The target was subunit 3 of the actin-related protein 2/3 complex from Sauria, part of the machinery that nucleates branched actin filaments. Its site was a mostly helical surface, rich in aromatic and basic side chains and bordered by the N-terminal loop.

Target sequence: MPAYHSTLMDSDTKLIGNMALLPIRSQFKGPAPRETKDTDIIDEAIYYFKANVFFKNYEIKNEADRTLIYVTLYISECLKKLQKCNSKGQGEKEMYTLGITNFPIPGEPGFPLNAIYAKPANKQEEEVMRAYLQQLRQETGLRLCDKVFDPQSDKPSKWWICFVKRQFMNKSLSGPGQ

Starting design, a 71-residue minibinder: DPEDFMAELMDIHKPVPLEIQLENIKAIKEMIMEIFAEDDDDDPEEEKEVEKEFKKLMKKIRKKMKKEKKQ

The two are predicted to dock like this:
């Protein structure tokens, strides 16, 4: 079944493990290169989410898809939190907290897709991977608040919250009850 | 806006096989109707409009499925 795949892999893209270290537009400190183009991997994940979230099986075409998968799984975590918020301001606070939560990384117990992600090769690469994934989480949560909250009601939009119970690849970044 | 949402769903589901498009649209409709049922401040006119738009979208998909079967 055809799902959306990342279009952002090129010959200059650096890897961390077998995941692409893609540039992003971000105000958060971290190891991601600065993206000067209009579209980055977080934009792709958000745009594809409302179709990709339904796929139980996802074929990885290249290393950028592993980065896309991670952000897609994190969007689901964001929606779980945002559905309970009563204002955009509350949502932004919840997304800050969630973004700095210590989620497992590839190679660690609890990471949901260890079979298809490579662990970091050494301690230095582990630190970069952890920082990169945190930077991705922080930026994703910030952008989602701008998308999810209805500007007139200041409440989470049903046009996003309706996806909260869907589980991409039958996996979750969060713990028990998977 | 319900019409904008339906247009978004149709656009983003273009590469998905029509049978799976229909399954996904049904699932989305069920979740949105559940949200309406749980919200005491529901606008009944909006709920009717959303239901009408989903019916239109699913009918459009079913019509495309009939065309593909005949070919």
């Amino acid at each position: 079944m055809p799902a959306y795949h990342s279009t952002l892999m090129d010959s200059d893209t650096k890897l961390i493990g077998n995941m692409a270290l893609l540039p992003i537009r971000s105000q958060f400190k971290g190891p991601a290169p600065r993206e000067t183009k209009d579209t980055d991997i977080i934009d792709e994940a958000i745009y594809y989410f409302k179709a990709n979230v339904f796929f139980k099986n996802y074929e990885i075409k290249n290393e950028a898809d592993r980065t896309l998968i991670y952000v897609t799984l994190y969007i689901s975590e964001c929606l779980k939190k945002l559905q309970k918020c009563n204002s955009k301001g509350q949502g932004e606070k919840e997304m800050y907290t969630l973004g700095i939560t210590n989620f497992p990384i590839p190679g660690e117990p609890g990471f949901p897709l260890n079979a298809i992600y490579a662990k970091p090769a050494n301690k230095q690469e582990e630190e970069v991977m952890r920082a990169y994934l945190q930077q991705l989480r922080q930026e994703t949560g910030l952008r989602l608040c701008d998308k999810v909250f209805d500007p007139q009601s200041d409440k989470p939009s049903k046009w996003w919250i309706c996806f909260v119970k869907r589980q991409f690849m039958n996996k979750s970044l969060s713990g028990p009850g998977q | 806006d319900p019409e904008d949402f339906m247009a978004e769903l149709m656009d983003i589901h273009k590469p998905v096989p029509l049978e799976i498009q229909l399954e996904n649209i049904k699932a989305i409709k069920e979740m949105i109707m559940e949200i309406f049922a749980e919200d005491d401040d529901d606008d009944p006119e909006e709920e009717k409009e959303v239901e009408k738009e989903f019916k239109k979208l699913m009918k459009k998909i079913r019509k495309k499925m009939k065309k593909e079967k005949k070919q």

Binder helix 1 and the following loop lay against target Y4, Y47, A51 and F55, with the start of that helix reaching W159. Helix 2 crossed target F54, C162 and F163, and helix 3 met K158 and W159. All structures and outcomes here came from computation, and no affinity was measured. Each round modified the parent sequence, the best design up to that point.

Round 1 combined I12V and F36Y. Binder I12, in helix 1, had touched target Y4, Y47, Y48 and A51, while F36, in helix 2, rested on target K158. Following these changes, the modelled complex showed essentially unchanged binding. V12 kept those partners and a backbone hydrogen bond to target Y4, adding K50, and Y36 stayed on K158. Both swaps were probably too conservative to matter.

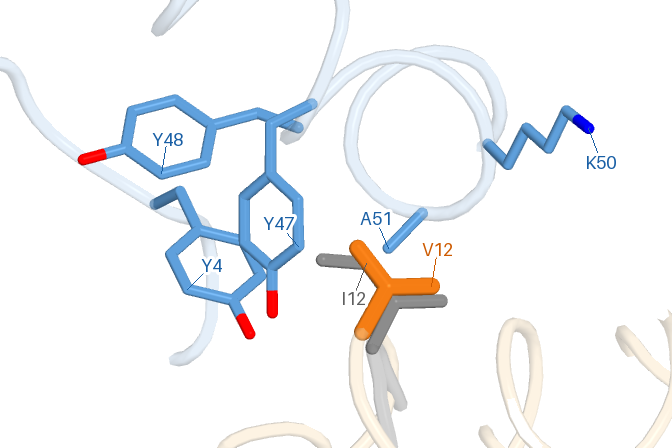
I12V, with the old side chain gray, the new one orange, and target Y4, Y47, Y48, K50 and A51 blue. Dashes in these pictures mark polar contacts in a single prediction; a bond that most other predictions lack is treated as absent in the text.

Round 2 tried P15S and I28R. The loop proline had rested on target Y4, and the helix 2 isoleucine on F54 and F163. The model expected binding to fall sharply. The pose shifted, S15 had no stable partner, and R28 moved to target M1 and A51, hydrogen-bonding to the latter's backbone. A charged group probably suited the aromatic patch poorly, though its effect was not isolated.

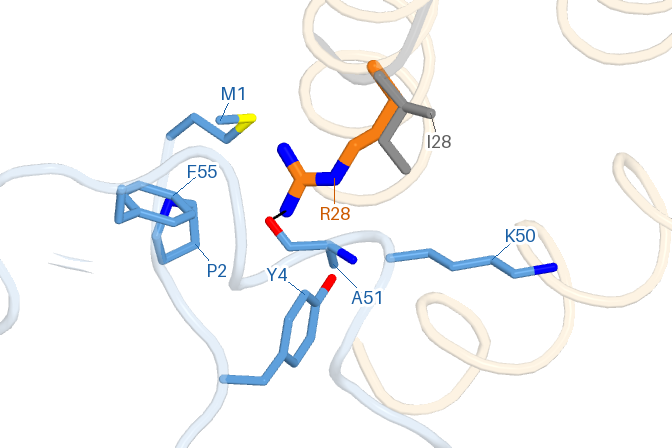
I28R near target M1, Y4, A51 and F55, with the old binder laid onto the new pose.

Round 3 paired P15G with F36Y, at positions touching target Y4 and K158, respectively. Our model suggested that recognition was largely unaffected. G15 only grazed target M1 and P2, while Y36 kept its K158 contact, so the proline ring appeared dispensable.

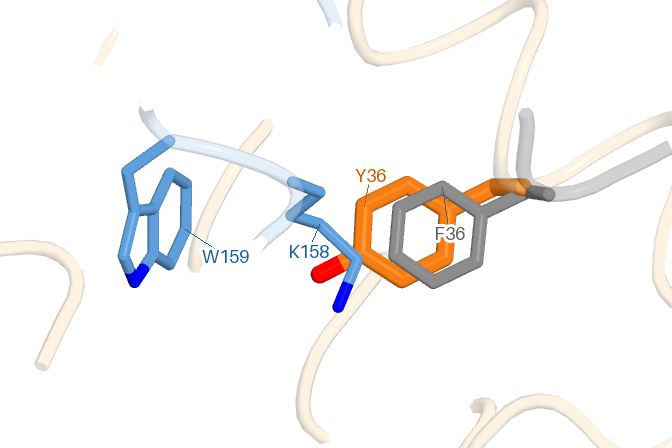
F36Y beside target K158 and W159.

Round 4 introduced H13W and I35W. Binder H13, in helix 1, had touched target A51, and I35, in helix 2, had met K158, I161 and C162. Versus the parent sequence, this design was predicted to bind worse. W13 added target F54 and a hydrogen bond to the K50 backbone, but W35 lost C162. One or both indoles may have been too bulky.

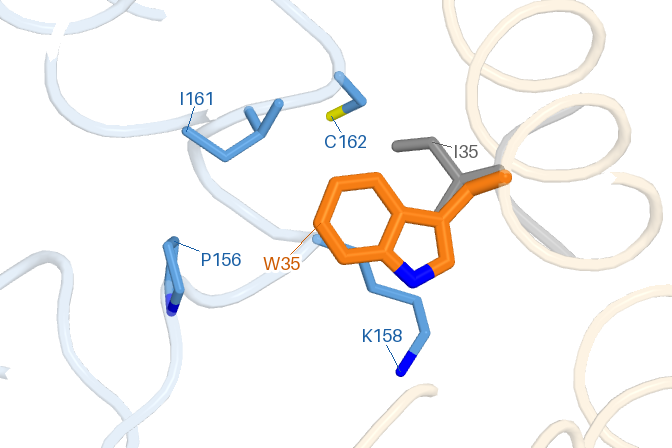
I35W beside target P156, K158, I161 and C162.

Round 5 made I12V and V16L. Binder I12 had sat among target Y4, Y47, Y48 and A51, and loop residue V16 against F55. After the two changes, the complex showed improved predicted binding. V12 kept the same partners, while L16 reached target P2 as well as F55. The longer leucine may have filled that space better, although neither change was tested alone. This design became the parent sequence.

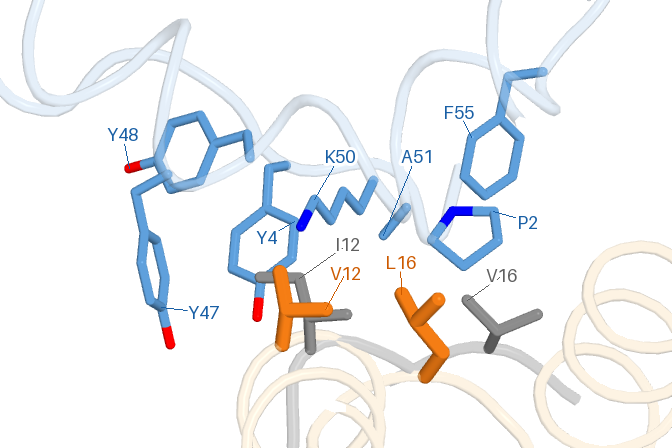
I12V and V16L with target P2, Y4, Y47, Y48, A51 and F55.

Round 6 tested F5Q in helix 1 with I20Q and A27Q in helix 2. F5 had touched target W159 and F163, I20 target P2 and F55, and A27 target F54. Binding was expected to hold. Q5 kept only W159 and Q20 left the interface, but Q27 hydrogen-bonded to target R166, and binder M6 and L9 reached W159. Gains may have offset losses.

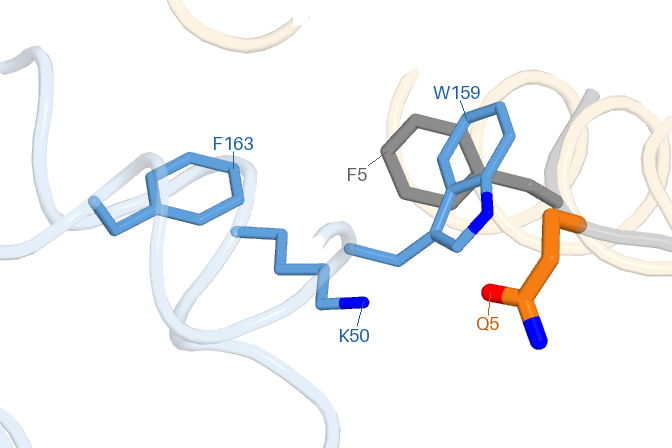
F5Q near target K50, W159 and F163.

Round 7 combined I28A and V50H, replacing the isoleucine on target F54 and F163 and the helix 3 valine on W159. The model suggested that the pair hindered recognition. A28 scarcely reached F54, H50 stayed on W159, and binder E46 lost its salt bridge to target K158. Uncovering the aromatic patch was a plausible cost, though the more polar histidine may have contributed.

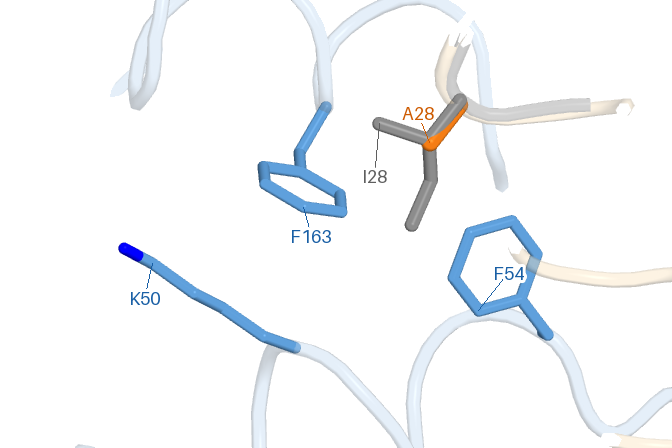
I28A near target K50, F54 and F163.

Round 8 tried P2V and N24Q. Binder P2, early in helix 1, had touched target W159, and N24, in helix 2, had touched F54. The variant was predicted to bind about as well as the parent sequence. Both contacts survived, and Q24 hydrogen-bonded to the backbone of target A51. Binder V12 lost contact with that alanine, perhaps cancelling any gain.

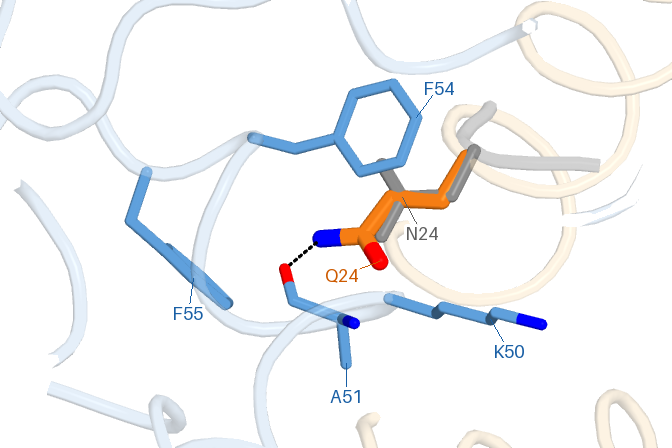
N24Q beside target K50, A51, F54 and F55.

Round 9 introduced F5L, H13K and F36W. F5 had rested on target W159 and F163, H13 on A51, and F36 on K158. The resulting complex showed impaired binding in the model. L5 moved to target K50, K13 had no lasting contact, and W36 remained on K158. A lysine near this basic surface or extra bulk at position 36 could have been responsible.

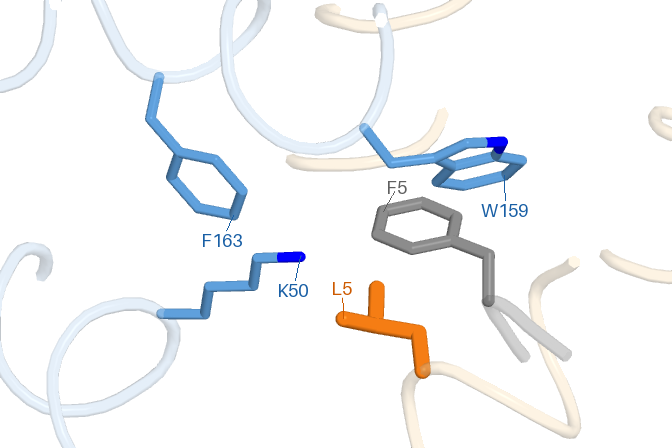
F5L near target K50, W159 and F163.

Round 10 made F5S and I20V, shrinking the residue on target W159 and F163 and the one on target P2 and F55. The model expected binding to stay level. S5 kept W159, V20 lost its partners, and binder M6 and L9 again reached W159. These hydrophobic neighbours may have stood in for the missing ring.

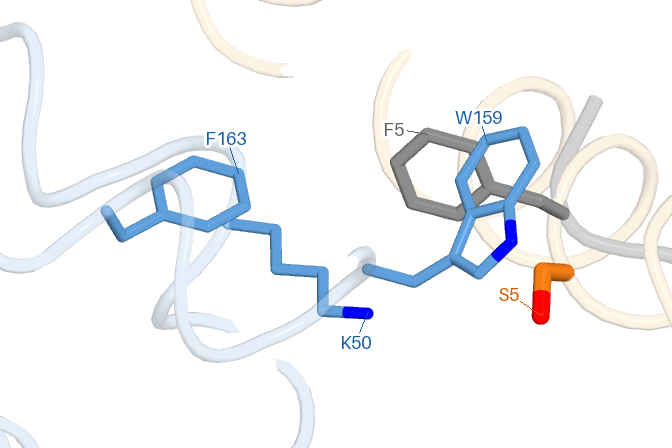
F5S near target K50, W159 and F163.

Round 11 tested D11A and N24A. Binder D11, in helix 1, had hydrogen-bonded to target Y47, and N24 had lain against F54. Our model suggested that these changes severely hindered recognition. A11 merely brushed target Y4 and Y47, while A24 still touched F54. Farther away, binder E46 lost its salt bridge to target K158. Removing two polar side chains may have loosened the fit, but the contacts did not explain so large a drop.

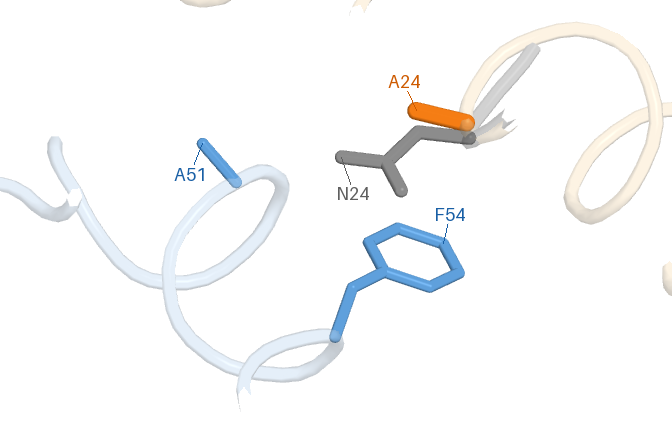
N24A beside target A51 and F54.

Round 12 combined H13M, I28W and V50Y. H13 had touched target A51, I28 had covered F54 and F163, and V50 had met W159. Against the parent sequence, predicted binding was far worse. M13 only skimmed target Y4, W28 traded F54 for W159, and Y50 spread across K158 and W159. Two large rings may have crowded the target tryptophan while leaving F54 less covered.

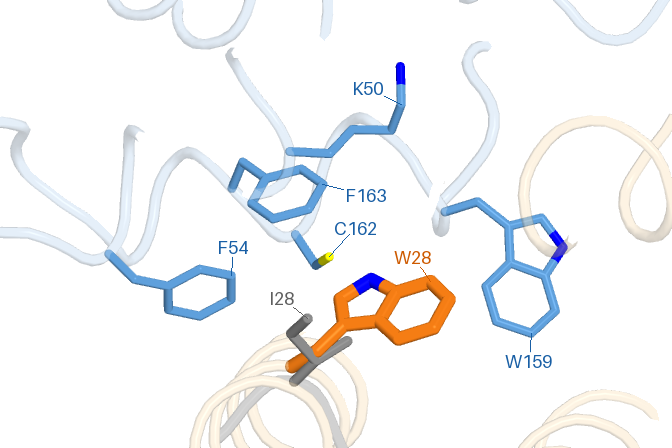
I28W among target F54, W159, C162 and F163.

Round 13 paired F5W with D11I, replacing the ring on target W159 and F163 and the hydrogen-bond partner of Y47. Afterward, the complex showed about the same computed binding. W5 touched target S157, W159 and W160, and I11 lay against Y47. Nonpolar contact with the tyrosine may have substituted for the hydrogen bond.

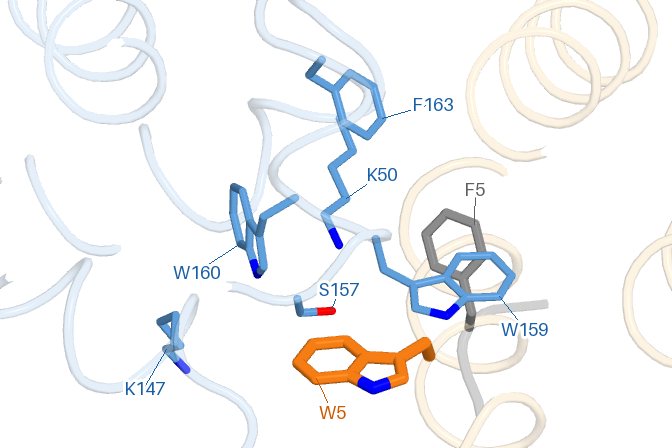
F5W near target S157, W159, W160 and F163.

Round 14 tried P15G, A27Q and I32L. P15 had touched target Y4, A27 had touched F54, and I32, in helix 2, had met W159 and C162. The model expected binding to rise. The G15 backbone hydrogen-bonded to target Y4, Q27 kept F54 and hydrogen-bonded to R166, and L32 added K158. Binder E30 also formed a salt bridge with target R166. P15G and A27Q had each appeared in neutral rounds, so the gain may have needed the leucine or the combination. All three were carried into the parent sequence.

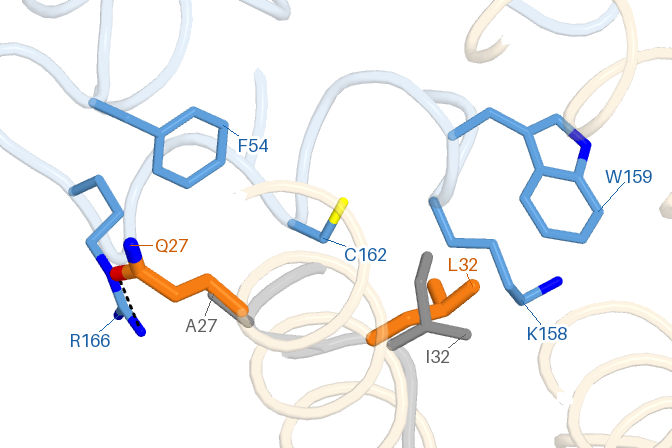
I32L and A27Q with target F54, K158, W159, C162 and R166.

Round 15 made V12I and K48A. Binder V12 had by now been resting on target Y47, with its backbone bonded to Y4, whereas binder K48, in helix 3, had no regular partner. Modelling suggested no real effect on recognition. I12 added target K50 and A48 stayed off the interface, implying that either branched residue suited position 12.

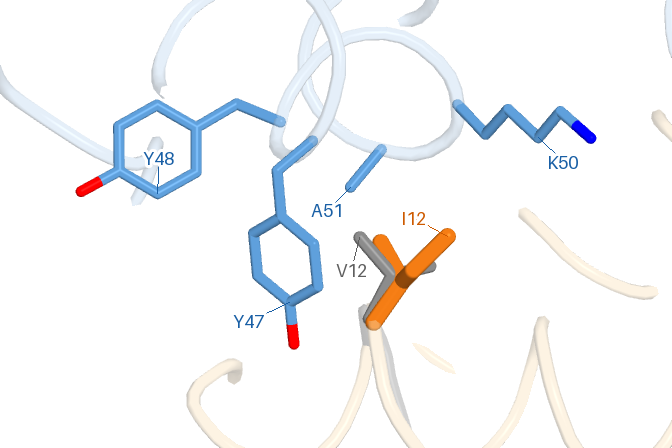
V12I beside target Y47, Y48, K50 and A51.

Round 16 introduced P2V, F5Q and I35V. Binder P2 and F5 had shared target W159, F5 had also reached F163, and I35 had touched C162 and K165. The design was predicted to bind on a par with the parent sequence. V2 nearly lost W159, but Q5 kept it and binder M6 and L9 joined in, possibly compensating. V35 touched target K158 and C162.

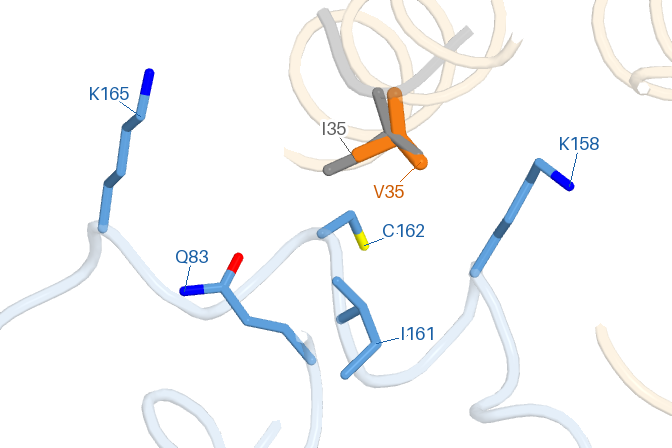
I35V near target K158, I161, C162 and K165.

Round 17 combined D11E, V12I and I35V. D11 and V12 had both engaged target Y47, and I35 had lain on C162 and K165. With these changes, the modelled complex showed little difference in binding. E11 hardly reached Y47, I12 added target K50, and V35 met K158 and C162. The hydrogen bond from position 11 thus seemed inessential.

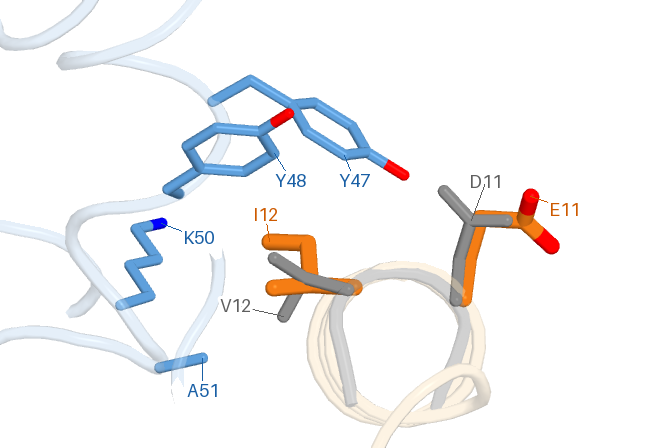
V12I and D11E beside target Y47, Y48, K50 and A51.

Round 18 tested just V12I and I35V, where the valine had engaged target Y4 and Y47, and the isoleucine C162 and K165. The model expected binding to hold. I12 again added target K50, while V35 kept only C162, which was apparently enough at that position.

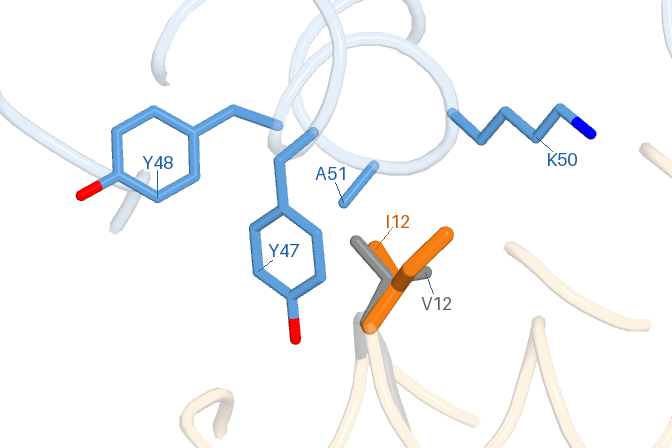
V12I near target Y47, Y48, K50 and A51.

The best design overall came from round 14 and carried I12V, P15G, V16L, A27Q and I32L. It was predicted to bind far better than the starting design, with a confidently modelled interface.

Final sequence: DPEDFMAELMDVHKGLPLEIQLENIKQIKEMLMEIFAEDDDDDPEEEKEVEKEFKKLMKKIRKKMKKEKKQ

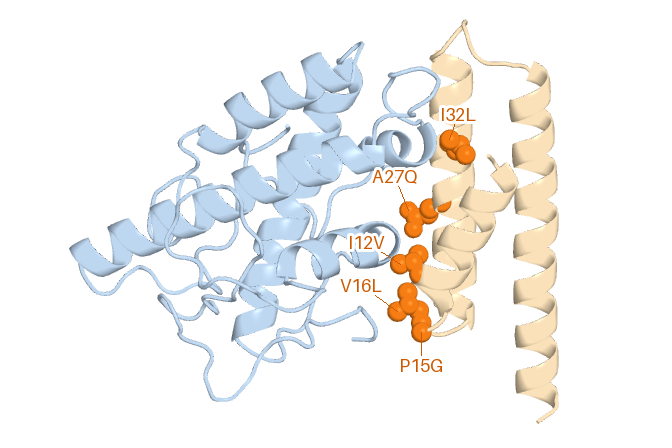
The whole final complex, with the target pale blue, the binder pale orange, and side chains that differ from the start as orange spheres.

The predictions favored a binder with medium-sized hydrophobic side chains along helix 2: I28 on target F54 and F163, M31 and L32 around C162, and isoleucine or valine at position 35. They also favored polar partners for the target's basic rim, with binder Q27 and E30 at R166, in a design that paired E34 and E38 with K165 and E46 with K158. Toward the target's N-terminus, the preferred arrangement was valine or isoleucine at binder position 12, glycine at 15 offering its backbone to Y4, and leucine at 16 against F55.

Binder positions 2, 5, 11 and 20 accepted varied side chains in at least some combinations. The predictions argued against arginine, alanine or tryptophan at position 28, and against trimming D11 and N24 to alanine together. Replacing H13 or V50, or placing tryptophan at 35 or 36, also accompanied weaker predicted binding, although every one of these changes came with others that could share the blame.